Client: The target is a SixA phosphatase family protein from Campylobacter: MKIVYFIRHAKAVHDGTPDFDRGLEQRGFNDARLMAEHLKEKNVKFDKIISSPSKRTMMTAQIFAQVLGHGKNIKEVKELYASSTGRIISVLNDVKDKHGCVAVVGHNEEITEVCELLSDETLGHIPTSGVCAIAFKVASWADVEIGSGKIIYFNSPKKVKNIKNTGNSRIP
The starting binder is this nanobody, numbered sequentially: EVQLQASGGGLVQAGGSLRLSCAASRSNSVIPTMGWYRQAPGKQRELVASITLILEATYPDSVKGRFAISRDNAENTVYLQMNSLKPEDTAVYYCNTKTLRDEEFWGQGTQVTVSS

Consultant: Every structure and outcome here is computed, and none rests on measured binding.

Client: The first trial is p.Val30Phe + p.Pro32His + p.Leu53Val + p.Glu56Ser. In the binder's CDR1 loop, Val30 rests on target Met58, Met59 and Gln62, and Pro32 contacts Gln62 and Gln66. In CDR2, Leu53 meets target Phe29, Gln62, Ile63 and Gln66, while Glu56 has no lasting partner. Do these swaps disrupt association with the target?

Consultant: Yes, predicted association is severely disrupted, so the starting design remains our reference. No reliable bound arrangement emerges. The new rings may crowd the target helix carrying Met59 and Gln62, but no single swap can be blamed.

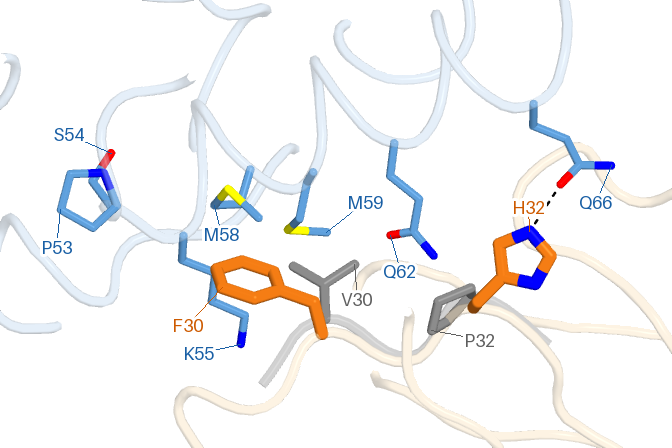
Swaps p.Val30Phe + p.Pro32His near target Met58, Met59, Gln62 and Gln66, with old side chains gray, new ones orange and target residues blue. Each close-up shows one of several predicted models, with close polar atoms joined by dashes; the text follows the consensus of the predictions, so the two can differ.

Client: In CDR3, Arg101 just grazes target Glu76. Would p.Arg101Tyr strengthen the binder's grip?

Consultant: No, predicted binding stays roughly where it was, and the reference stands. Tyrosine finds no stable contact, and arginine's marginal one probably contributes little in this design.

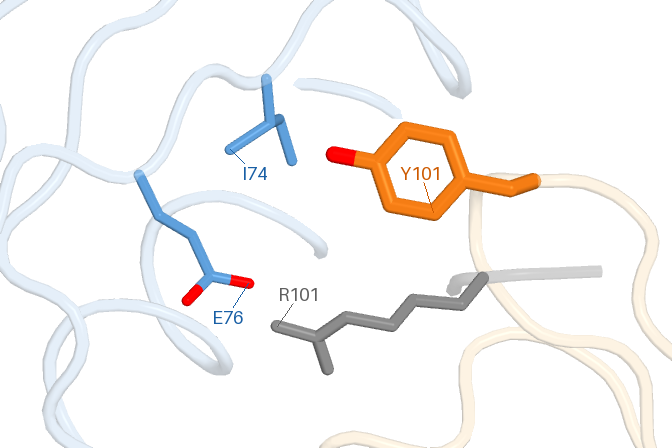
Swap p.Arg101Tyr beside target Ile74 and Glu76.

Client: Binder Pro32 lies against target Gln62, and its backbone hydrogen-bonds to Gln66. We are deciding what to keep, so should p.Pro32Asn bind worse than the reference?

Consultant: No, it is predicted to bind far better and becomes the reference. Asn32 hydrogen-bonds to both glutamines. Binder Leu100 also settles against target Lys72, while Leu53 loses its backbone bond to target Gln66. Unlike proline's ring, an amide side chain can donate and accept hydrogen bonds, which likely suits this polar patch.

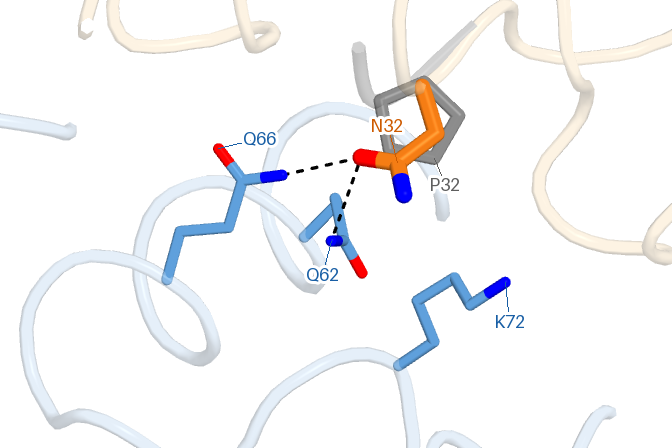
Swap p.Pro32Asn with target Gln62, Gln66 and Lys72.

Client: Next is p.Asn28Ser + p.Leu53Ile + p.Ile54Ala + p.Leu100Val. Asn28 in CDR1 brushes target Asp21 and Lys55, and Leu53 sits on target Phe29, Gln62 and Ile63. Ile54 leans on target Ile63, Gln66 and Val67, with backbone hydrogen bonds to Arg33 and Gln66. Leu100 in CDR3 meets target Met58, Gln62 and Lys72. True or false: this variant binds less tightly than the reference.

Consultant: False; it is modelled to bind more tightly, and all four swaps enter the reference. Ile53 adds target Met59 to leucine's contacts, and Ser28 stays peripheral. Ala54 keeps the backbone bond to target Arg33 and the packing against Gln66, while Val100 keeps only target Gln62. Binder Asn32 trades its hydrogen bond to Gln66 for packing, binder Thr52 joins it there, and Asp102 loses a salt bridge to target Lys72. A better fit at 53 may outweigh the losses, though this trial cannot separate the swaps.

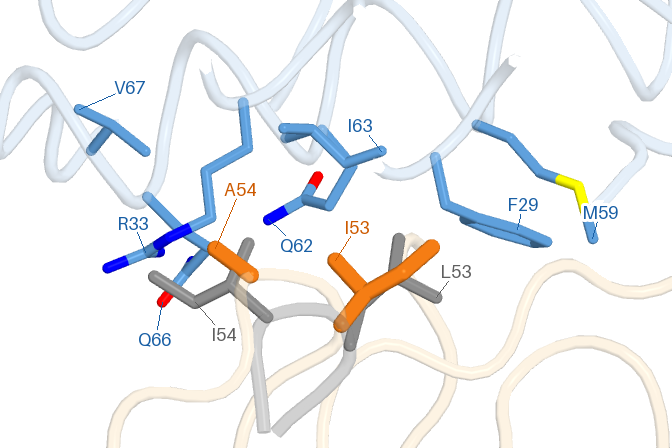
Swaps p.Leu53Ile + p.Ile54Ala among target Phe29, Arg33, Met59, Ile63 and Gln66.

Client: Binder Ile53 now nestles among target Phe29, Met59, Gln62 and Ile63. Does p.Ile53Tyr disrupt association?

Consultant: Yes, computed association is badly disrupted, so Ile53 stays. The binder cannot be placed with confidence. Tyrosine is probably too bulky for this mostly hydrophobic pocket between helices.

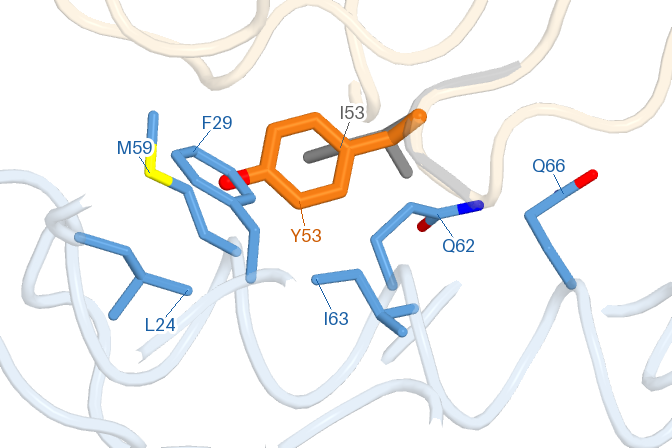
Swap p.Ile53Tyr, laid onto the reference pose, near target Phe29, Met59, Gln62 and Ile63.

Client: In the current reference, binder Arg101 forms a salt bridge with target Glu76. Would p.Arg101Leu strengthen the grip?

Consultant: No, it weakens the predicted grip, and we keep arginine. Leucine has no charge to pair with glutamate and makes no lasting contact. The earlier tyrosine swap was neutral when arginine only grazed Glu76, so the charge seems to matter once the bridge forms.

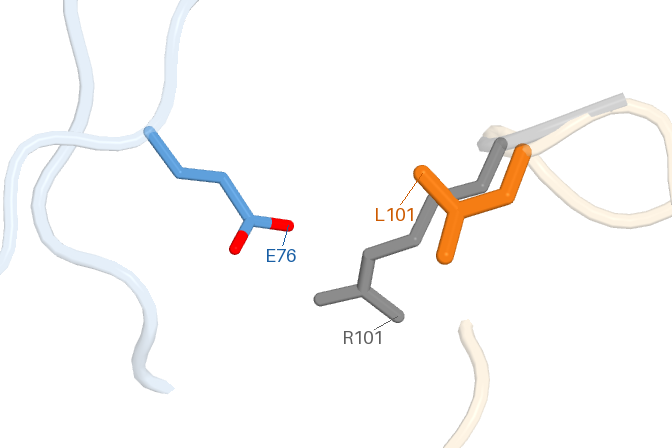
Swap p.Arg101Leu opposite target Glu76.

Client: Binder Val30 now rests against target Lys55 and Met59. Should the p.Val30Ala variant bind worse?

Consultant: Yes, it is expected to bind worse than the reference, so valine stays. Ala30 reaches Met59 but not Lys55, and binder Asn32 slips off target Gln66. New contacts appear: binder Arg26 hydrogen-bonds to target Thr17, Arg101 to the backbone of target Pro53, and Val100 meets target Met58. They apparently cannot replace the packing from valine's extra methyl groups.

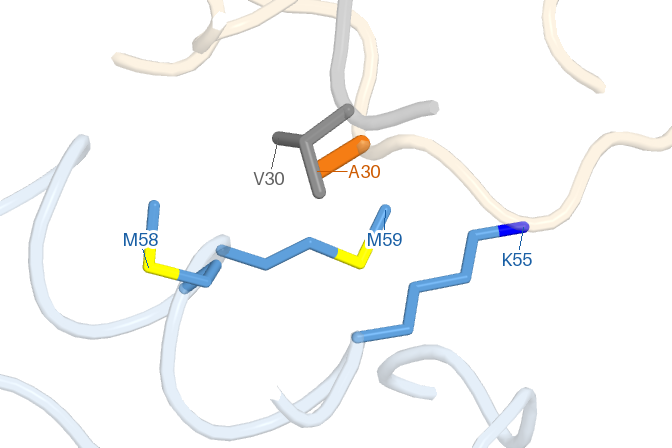
Swap p.Val30Ala beside target Lys55, Met58 and Met59.

Client: Back to binder Ile53, against target Phe29, Met59, Gln62 and Ile63. True or false: p.Ile53Asp binds less tightly than the reference.

Consultant: True, far less tightly in the prediction, and it is dropped. There is no dependable complex to inspect, but burying a carboxylate among nonpolar side chains would likely strip away its water with little in return.

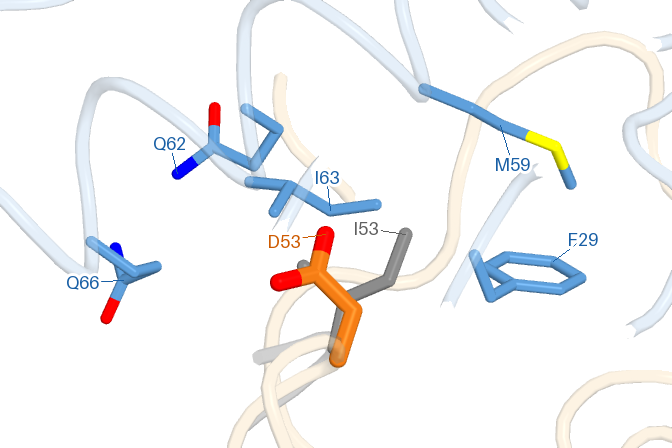
Swap p.Ile53Asp, overlaid on the reference pose, amid target Phe29, Met59, Gln62 and Ile63.

Client: Leu55 in CDR2 only skims target Arg33. Does p.Leu55Phe disrupt association?

Consultant: Yes, predicted association suffers greatly, and leucine is retained. Phe55 makes only glancing contact with target Gln26 and Arg33. Binder Ala54 loses its packing against target Gln66, while Asp102 regains its salt bridge to target Lys72. The ring may unsettle CDR2, but these modest changes don't explain so large a drop.

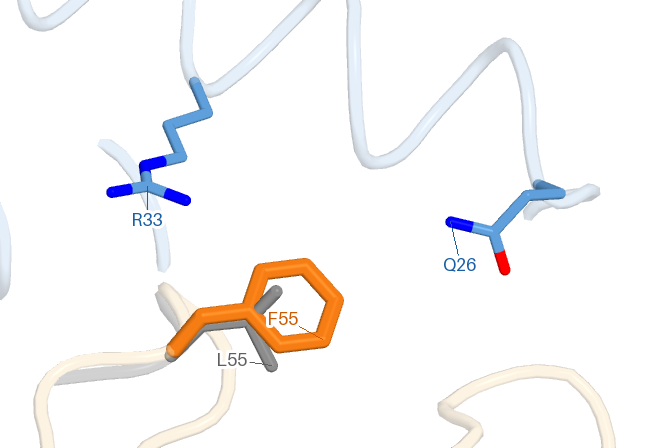
Swap p.Leu55Phe near target Gln26 and Arg33.

Client: Swap p.Ile53Leu restores the binder's original residue where isoleucine touches target Phe29, Met59, Gln62 and Ile63. Would it strengthen the grip?

Consultant: No, the modelled grip is much weaker, so the reference holds. Leucine touches the same residues. Binder Asn32, Thr52 and the backbones of Leu53 and Ala54 even gain hydrogen bonds to target Gln66, though Asn32 stops packing there. The contacts don't account for the loss; isoleucine's branch next to the backbone may simply fit better. This reversal does suggest that Ile53 contributes to the earlier combined gain.

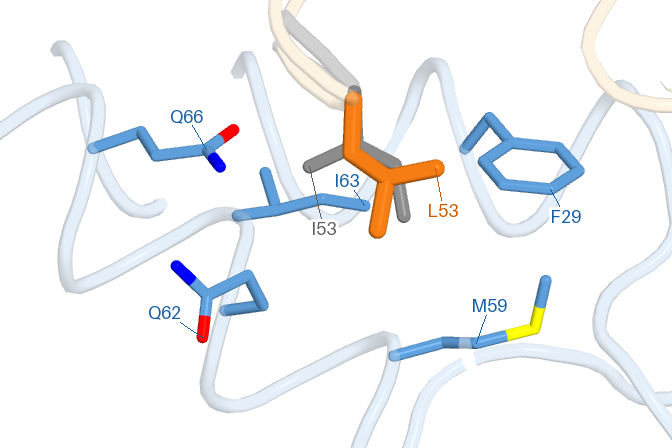
Swap p.Ile53Leu with target Phe29, Met59, Gln62, Ile63 and Gln66.

Client: Binder Glu56 now lies against target Gln66. In choosing what to keep, should we expect p.Glu56Ser to bind worse?

Consultant: No, predicted binding is about the same as for the reference, which stays. Ser56 has no persistent contact, suggesting that glutamate's touch at this edge is dispensable.

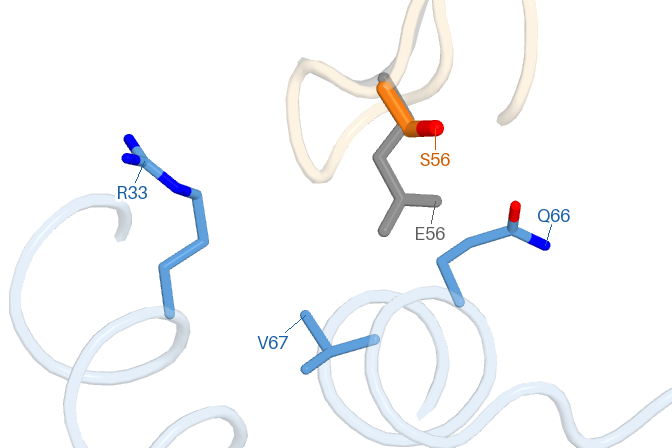
Swap p.Glu56Ser near target Arg33, Gln66 and Val67.

Client: Swap p.Ile53Val shortens the binder side chain facing target Phe29, Met59, Gln62 and Ile63. True or false: it binds less tightly.

Consultant: True, computed binding is far weaker, and isoleucine remains. Val53 keeps the other contacts but misses Met59, and binder Asn32 no longer rests on target Gln66. Valine shares isoleucine's branching and leucine shares its size, so the pocket seems to need both together.

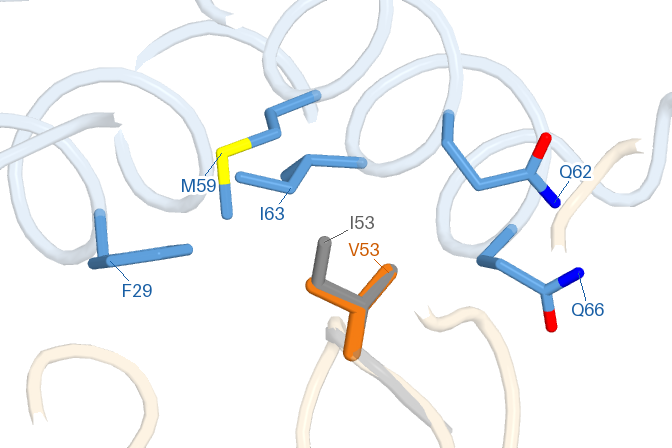
Swap p.Ile53Val facing target Phe29, Met59, Gln62 and Ile63.

Client: Binder Asn32 hydrogen-bonds to target Gln62 and sits against both it and Gln66. Does p.Asn32Trp disrupt association?

Consultant: Yes, association is predicted to be heavily disrupted, so Asn32 is kept. No trustworthy binding mode appears. Tryptophan probably cannot fit beside the glutamines or reproduce the small amide's hydrogen bonding.

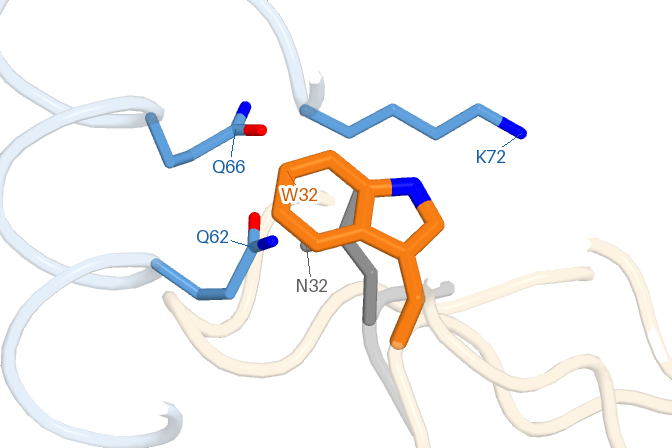
Swap p.Asn32Trp beside target Gln62, Gln66 and Lys72.

Client: Consider p.Ser29Arg + p.Val30Trp + p.Thr52Leu + p.Leu55Glu. In CDR1, Ser29 brushes target Lys55, and Val30 presses on Lys55 and Met59. In CDR2, Thr52 meets target Gln66, and Leu55 grazes target Arg33. Would these strengthen the grip?

Consultant: No, they sharply weaken the predicted grip, and none is kept. The binder's placement is uncertain, so new contacts cannot be read. Tryptophan may overfill valine's space, and Arg29 may repel target Lys55, but neither effect is isolated.

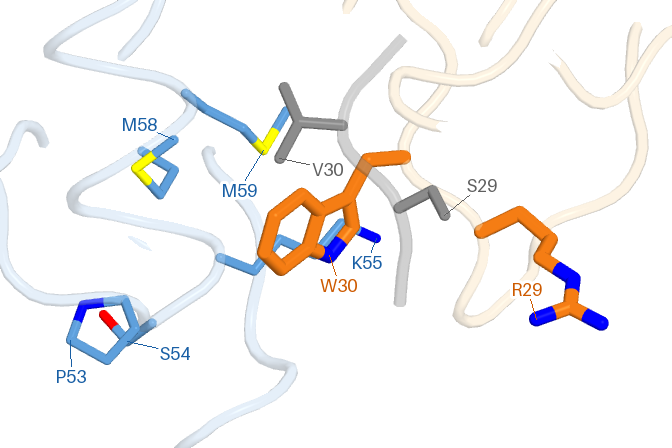
Swaps p.Ser29Arg + p.Val30Trp near target Lys55, Met58 and Met59.

Client: Now take p.Ile53Phe + p.Ala54Ser + p.Leu55Ile + p.Glu56Val, all in CDR2. Ile53 fills the pocket by target Phe29 and Met59, Ala54 contacts target Arg33 and Gln66, Leu55 skims that arginine, and Glu56 leans on that glutamine. Should this variant bind worse?

Consultant: Yes, it is predicted to be far worse than the reference and is set aside. It yields no convincing complex. An oversized ring at 53 would fit the tyrosine result, although the other swaps may contribute.

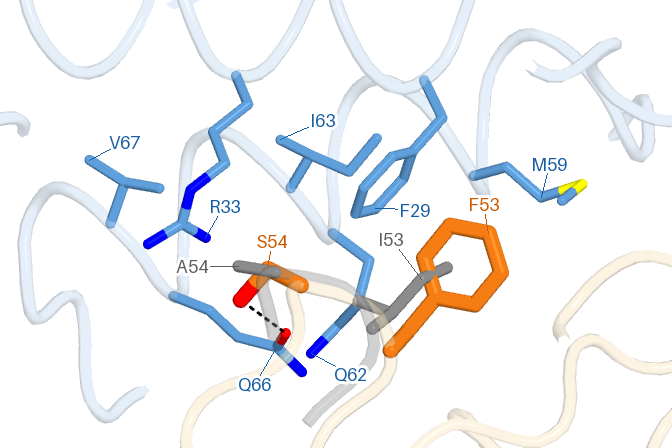
Swaps p.Ile53Phe + p.Ala54Ser among target Phe29, Arg33, Met59, Ile63 and Gln66.

Client: What about p.Ser28Arg + p.Val30Glu + p.Ile53Tyr + p.Val100Trp? Ser28 lightly touches target Asp21 and Lys55, Val30 meets target Lys55 and Met59, Ile53 occupies its pocket by target Phe29, and Val100 rests on target Gln62. True or false: this binds less tightly than the reference.

Consultant: True, predicted binding is far weaker, and the reference is unchanged. No bound position is reliable. Tyr53 is very damaging alone and could suffice to explain this, leaving the other swaps' effects unknown.

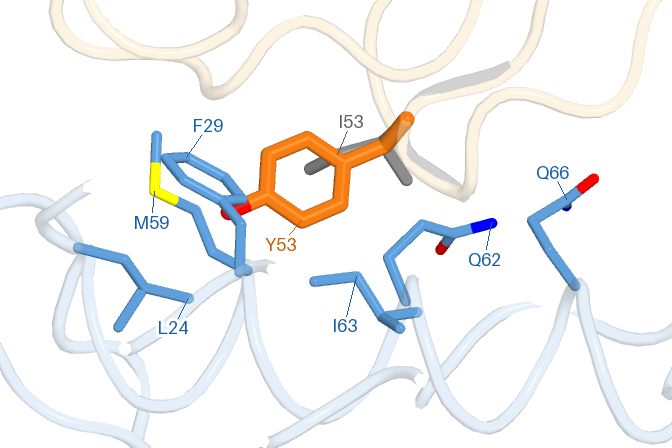
Swap p.Ile53Tyr, with the variant superimposed on the reference pose, near target Phe29, Met59, Gln62 and Ile63.

Client: Which design comes out best overall?

Consultant: The one carrying p.Asn28Ser + p.Pro32Asn + p.Leu53Ile + p.Ile54Ala + p.Leu100Val. It has a confidently modelled interface and is predicted to bind far better than the start: EVQLQASGGGLVQAGGSLRLSCAASRSSSVINTMGWYRQAPGKQRELVASITIALEATYPDSVKGRFAISRDNAENTVYLQMNSLKPEDTAVYYCNTKTVRDEEFWGQGTQVTVSS

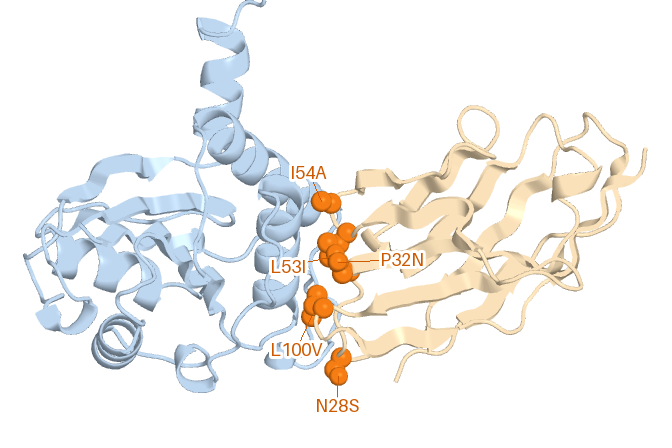
The whole final complex, with the target pale blue, the binder pale orange and side chains that differ from the start as orange spheres.

Client: What does this target want from a binder?

Consultant: The predictions favor compact, closely fitted side chains against its helices. Binder position 53 wants isoleucine in the pocket of target Phe29, Met59, Gln62 and Ile63. Position 32 wants a small hydrogen-bonding residue, asparagine, beside target Gln62 and Gln66. In support, Val30 supplies hydrophobic packing against target Lys55 and Met59, and Arg101 a positive charge for target Glu76. The backbones of binder Ser27 and Ala54 bond to target Lys55 and Arg33 respectively, while position 56 tolerates serine.

The predictions argue against aromatic bulk at 32, 53 and 55, trimming Val30 to alanine, and removing Arg101's charge once its bridge has formed. At 53 they disfavor aspartate and even the close relatives leucine and valine, so exact shape appears to matter more there than extra hydrogen bonds nearby.